The target is UDP-glycosyltransferase 74E2-like, from Mesangiospermae.

Target sequence: MLLNCNQVVEWMTKRLPTPLLTIGPAVPSMYLDKRVAGDKDYGLNLFKPDKGSCMNWLDKRAARSVVYVSFGSMAALSAEQIEEIAWGLRRSNTYFLWVLRSDQDDKLPGEFLMETAEKGLIVRWCSQLEVLAREAIGCFITHCGWNSTLEALSTGVAMVGMPQWTDQTTNAKLVMDVWRIGVRARPDDKGIVSREEVERCIVEVMEGERGKQIKKNAIKWKNLAREAVDEGGSSDKNIDGFIAKLVSLKCDCLRK

Starting nanobody, numbered sequentially along the chain: QVQLQESGGGLVMTGGSLRLSCAVSGRTVDRLTMAWFRQAPGKEREFVSGMWAGKDATYSADSVKDRFTISRDKTKNTVYLQMNSLKPEDTAVYYCAANDRGIFTSINDPELYNYWGQGTQVTVSS

All structures and binding changes here come from computer prediction, and none has been measured in the lab.

## Position 102

What does G102L do in CDR3, where the binder's glycine only grazes target R124? Predicted affinity is about the same, so the starting sequence remains the working design. Leucine packs against target D50 and V123, and new backbone hydrogen bonds form nearby. However, binder R101 loses its salt bridge to target D50, and binder N108 its hydrogen bond to target E118, so gains and losses may cancel.

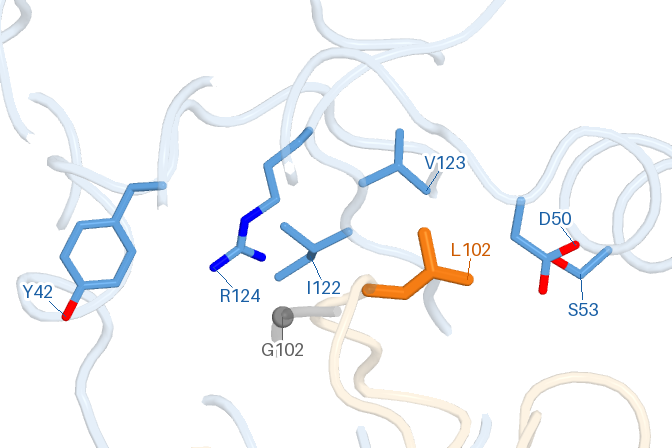
G102L near target D50, V123 and R124, with the old side chain gray, the new one orange and target residues blue. Each close-up shows one of several predicted models, with close polar atoms joined by dashes; the text follows the consensus of the predictions, so the two can differ.

## Positions 31 and 103

Binder R31, in CDR1, has no steady contact, while I103, in CDR3, packs against target D105 and L113. How does R31N/I103V fare? It leaves predicted affinity essentially unchanged and is not kept. Asparagine finds no partner, and valine only brushes target I122 and V123, suggesting that isoleucine's packing is dispensable.

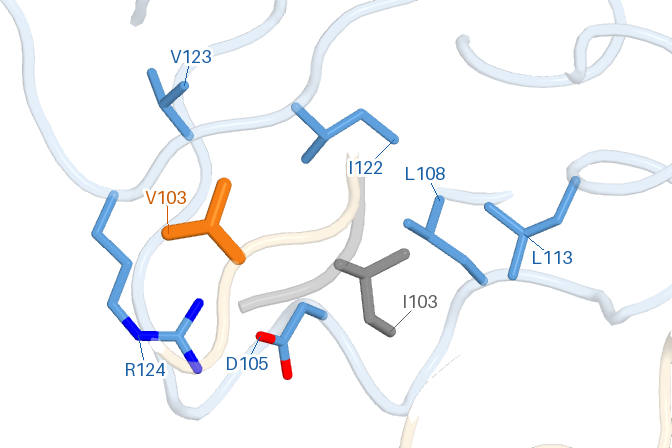
I103V among target D105, L113, I122 and V123.

## Positions 103 and 104

What about I103L/F104L, replacing that same isoleucine and the binder phenylalanine that rests on target L121? Predicted affinity is higher, and this becomes the working design. L103 barely reaches target I122 and L104 has no steady contact, though binder K55 gains a hydrogen bond to the backbone of target D105. These contacts do little to explain the gain, and neither substitution can be credited alone.

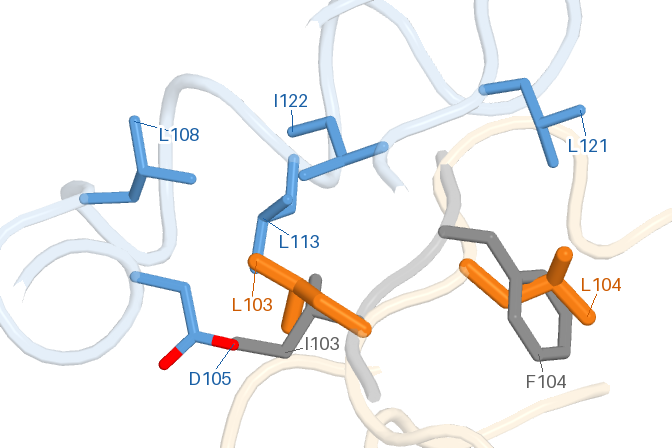
I103L/F104L near target D105, L113, L121 and I122.

## Position 59

In CDR2, binder Y59 packs against target A117 and E118 and hydrogen-bonds to E118. Does Y59K suit this acidic neighbor? Predicted affinity is much lower, and tyrosine stays. Lysine touches both residues but forms neither the hydrogen bond nor a salt bridge. A rigid ring holding a hydroxyl in place probably serves better than a flexible, charged chain.

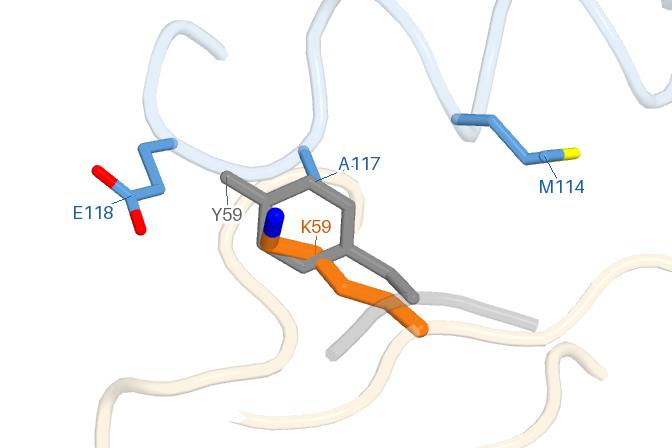
Y59K beside target A117 and E118.

## Position 111

Binder E111, in CDR3, forms a salt bridge with K60 on a target helix. What happens when E111D shortens it by one carbon? The design has higher predicted affinity, and D111 is carried forward. The salt bridge persists, so the contacts offer no clear explanation, although the shorter side chain may suit the loop better.

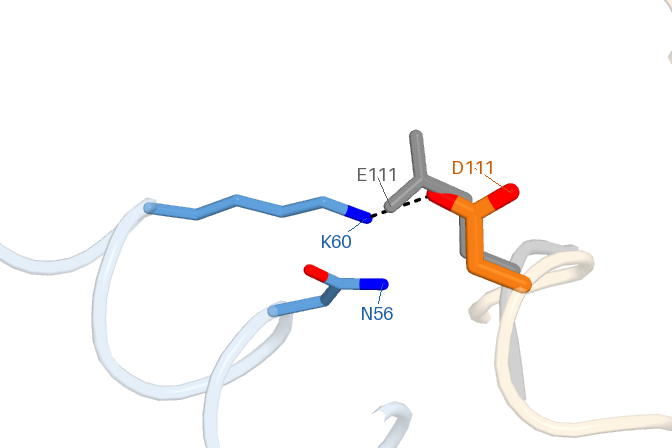
E111D beside target N56 and K60.

## Positions 52, 104 and 109

Binder W52, in CDR2, lies against target L113, M114 and A117. In the working design, L104 now packs on target D105 and I122, and D109 pairs with target K60. What follows from W52R/L104E/D109S? Predicted affinity is far lower, and all three are discarded. The model cannot place this binder with confidence, so no new contacts can be read. Putting charges at two packing positions while removing a salt bridge is plausibly costly, but the effects cannot be separated.

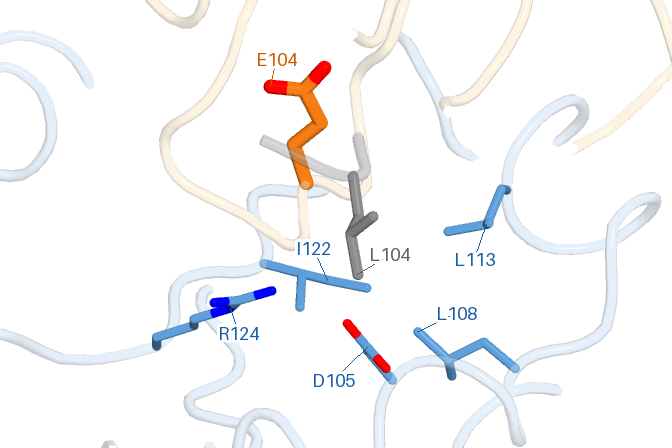
L104E near target D105, L113 and I122.

## Positions 58, 106 and 111

What does T58I/S106T/D111A bring? Binder T58, in CDR2, skims target M114, and D111 pairs with target K60. Binder S106, in CDR3, hydrogen-bonds to target W57 and the backbone of A117 and G120.

The result is lower predicted affinity, so the working design stands. I58 remains peripheral, and A111 cannot form the salt bridge. T106 keeps its bonds to target G120 and packs on E118, but loses those to W57 and A117. Its extra methyl may disturb a close polar fit, though the other substitutions could contribute.

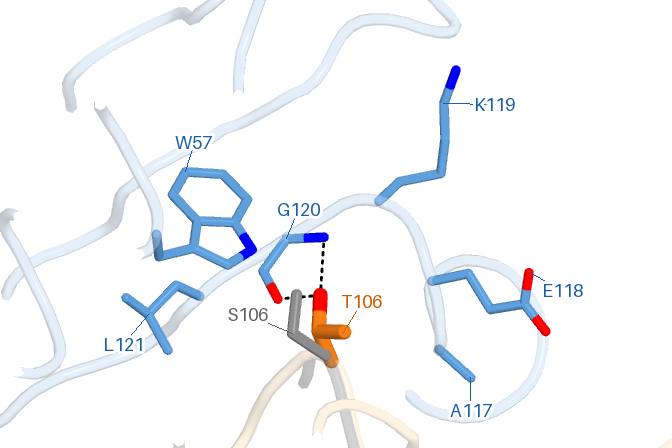
S106T among target W57, A117, E118 and G120.

## Position 112

Binder L112, in CDR3, packs against S53 and W57 on a target helix. How does L112S compare? Predicted affinity is lower, and leucine is retained. Serine scarcely reaches W57, probably because it is too small and polar to cover the aromatic ring.

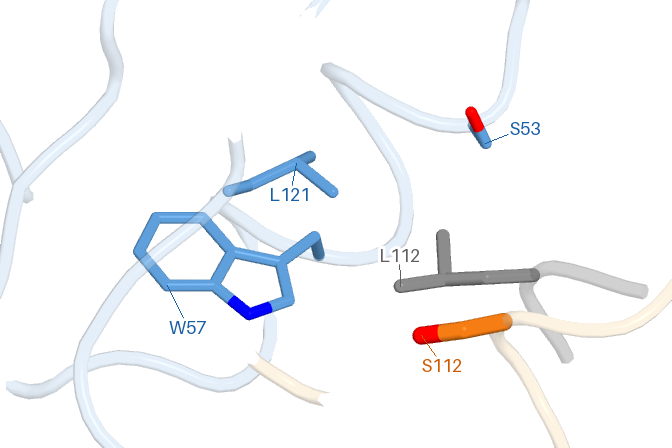
L112S near target S53, W57 and L121.

## Positions 55, 101 and 105

Binder K55, in CDR2, hydrogen-bonds to the backbone of target D105, D106 and L108 and packs on L113. In CDR3, R101 rests against target D50, while T105 packs on target F96, G120 and I122 and hydrogen-bonds to that strand's backbone. Where does K55Y/R101N/T105V lead?

Predicted affinity hardly moves, and the design is set aside. Y55 spreads over target K107, L108, G110 and L113, keeping the bond to L108. V105 adds packing on target T116 but gives up threonine's hydrogen bonds, and N101 barely meets target D50. Extra packing may be offsetting the lost contacts.

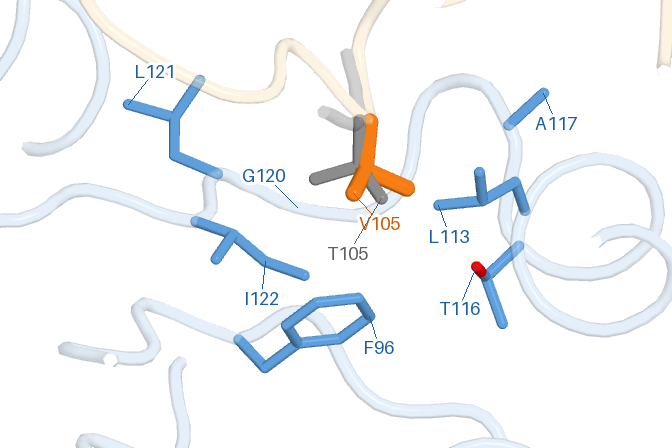
T105V among target F96, T116, G120 and I122.

## Positions 53, 55 and 105

And A53L/K55Y/T105V, which leaves R101 in place and instead alters a CDR2 alanine with no steady target contact? This time predicted affinity is higher, and all three join the working design.

L53 also lacks a steady contact. Y55 packs on target L108 and L113 and hydrogen-bonds to the backbone of D105. V105 sits among target F96, T116, G120 and I122, a largely nonpolar site that plausibly suits valine. It makes backbone hydrogen bonds with target E118 and G120, as binder L103 does with target I122, while binder L104 loses its packing. The advantage over the previous design could come from adding L53, keeping R101, or both.

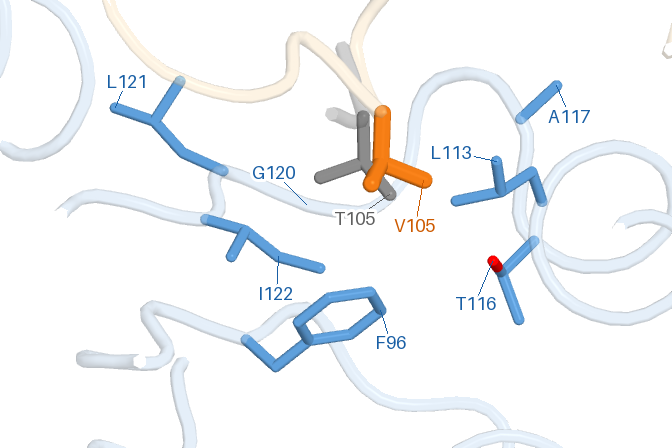
T105V, made alongside A53L/K55Y, near target F96, T116, G120 and I122.

## Position 59 again

How does Y59E behave where the binder's tyrosine touches target A117 and hydrogen-bonds to E118? It gives much lower predicted affinity and is dropped. Glutamate keeps only the A117 contact and may be repelled by E118. Since lysine also fares badly, the loss of tyrosine's ring and hydroxyl is the likelier common cause.

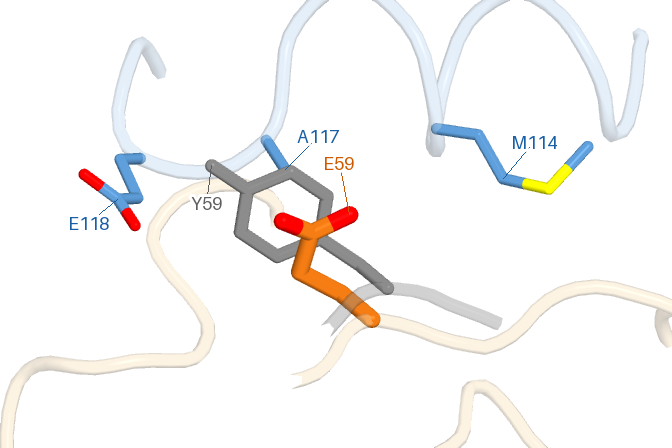
Y59E beside target A117 and E118.

## Position 57

Binder A57, in CDR2, packs against G110 and M114 on a target helix. What does A57T change? Predicted affinity stays about level, so alanine remains. Threonine touches both residues only lightly, and its added bulk seems to bring nothing.

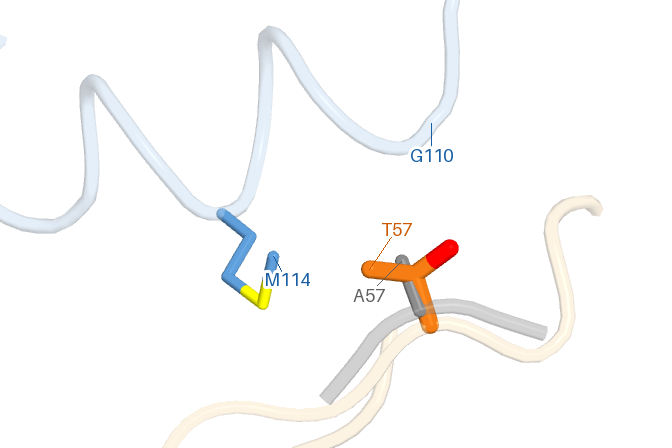
A57T facing target G110 and M114.

## Position 111 again

What happens when D111Y replaces the binder aspartate paired with target K60? Predicted affinity is much the same, and aspartate stays. Tyrosine only grazes K60, which suggests this salt bridge is not essential, perhaps because binder D109 also pairs with that lysine.

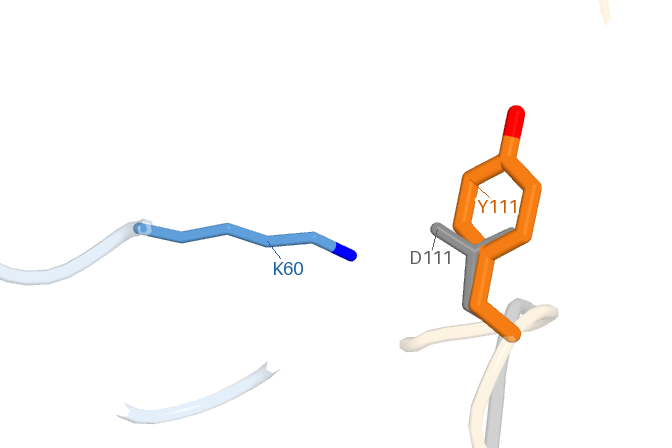
D111Y beside target K60.

## Position 102 again

Binder G102 now lightly touches target I122. What comes of G102N? Predicted affinity is higher, and the substitution is kept. Asparagine packs on target V123 and hydrogen-bonds to the backbone of R124, while binder R101 gains a backbone hydrogen bond to R124. Leucine also reached V123 without a gain, so the polar bonds may be what matters, although leucine was tried in a different background.

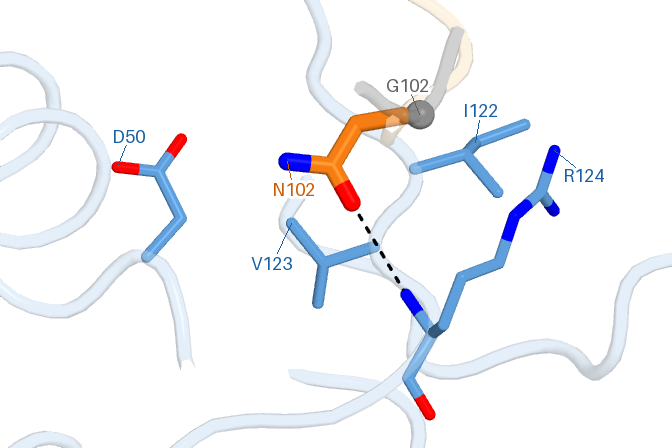
G102N near target I122, V123 and R124.

## What the predictions favor

The best design carries A53L/K55Y/G102N/I103L/F104L/T105V/E111D, with a confidently modelled interface and far higher predicted affinity than the start.

Final sequence: QVQLQESGGGLVMTGGSLRLSCAVSGRTVDRLTMAWFRQAPGKEREFVSGMWLGYDATYSADSVKDRFTISRDKTKNTVYLQMNSLKPEDTAVYYCAANDRNLLVSINDPDLYNYWGQGTQVTVSS

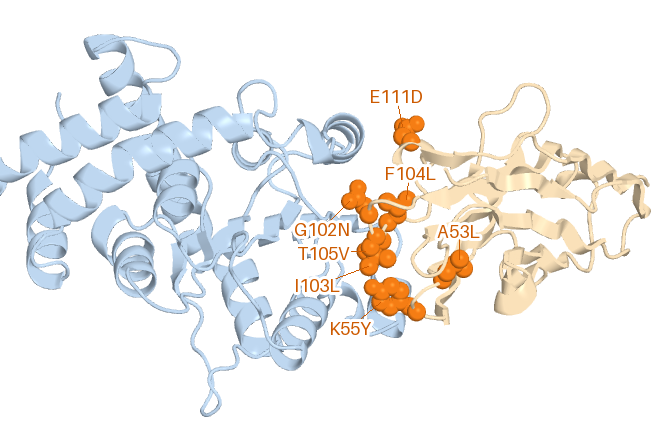
The final complex, with the target pale blue, the binder pale orange and the substituted side chains as orange spheres.

The predictions favor a CDR3 that hydrogen-bonds along the target backbone from E118 to R124. It offers a polar asparagine at 102, aliphatic side chains at 103 and 105 against target L113 and I122, and a small serine at 106 bonded to target W57. Binder L112 covers that tryptophan. Binder D109 and D111 pair with target K60, though position 111 also accepts tyrosine.

In CDR2, the favored design lays W52, Y55 and a small A57 over the target surface from L108 to A117, with Y59 hydrogen-bonded to target E118. The clearest things to avoid are lysine or glutamate at binder position 59 and serine at 112. Charges at 52 and 104, loss of D109, and threonine at 106 also deserve caution, though each lowers predicted affinity only as part of a tested combination.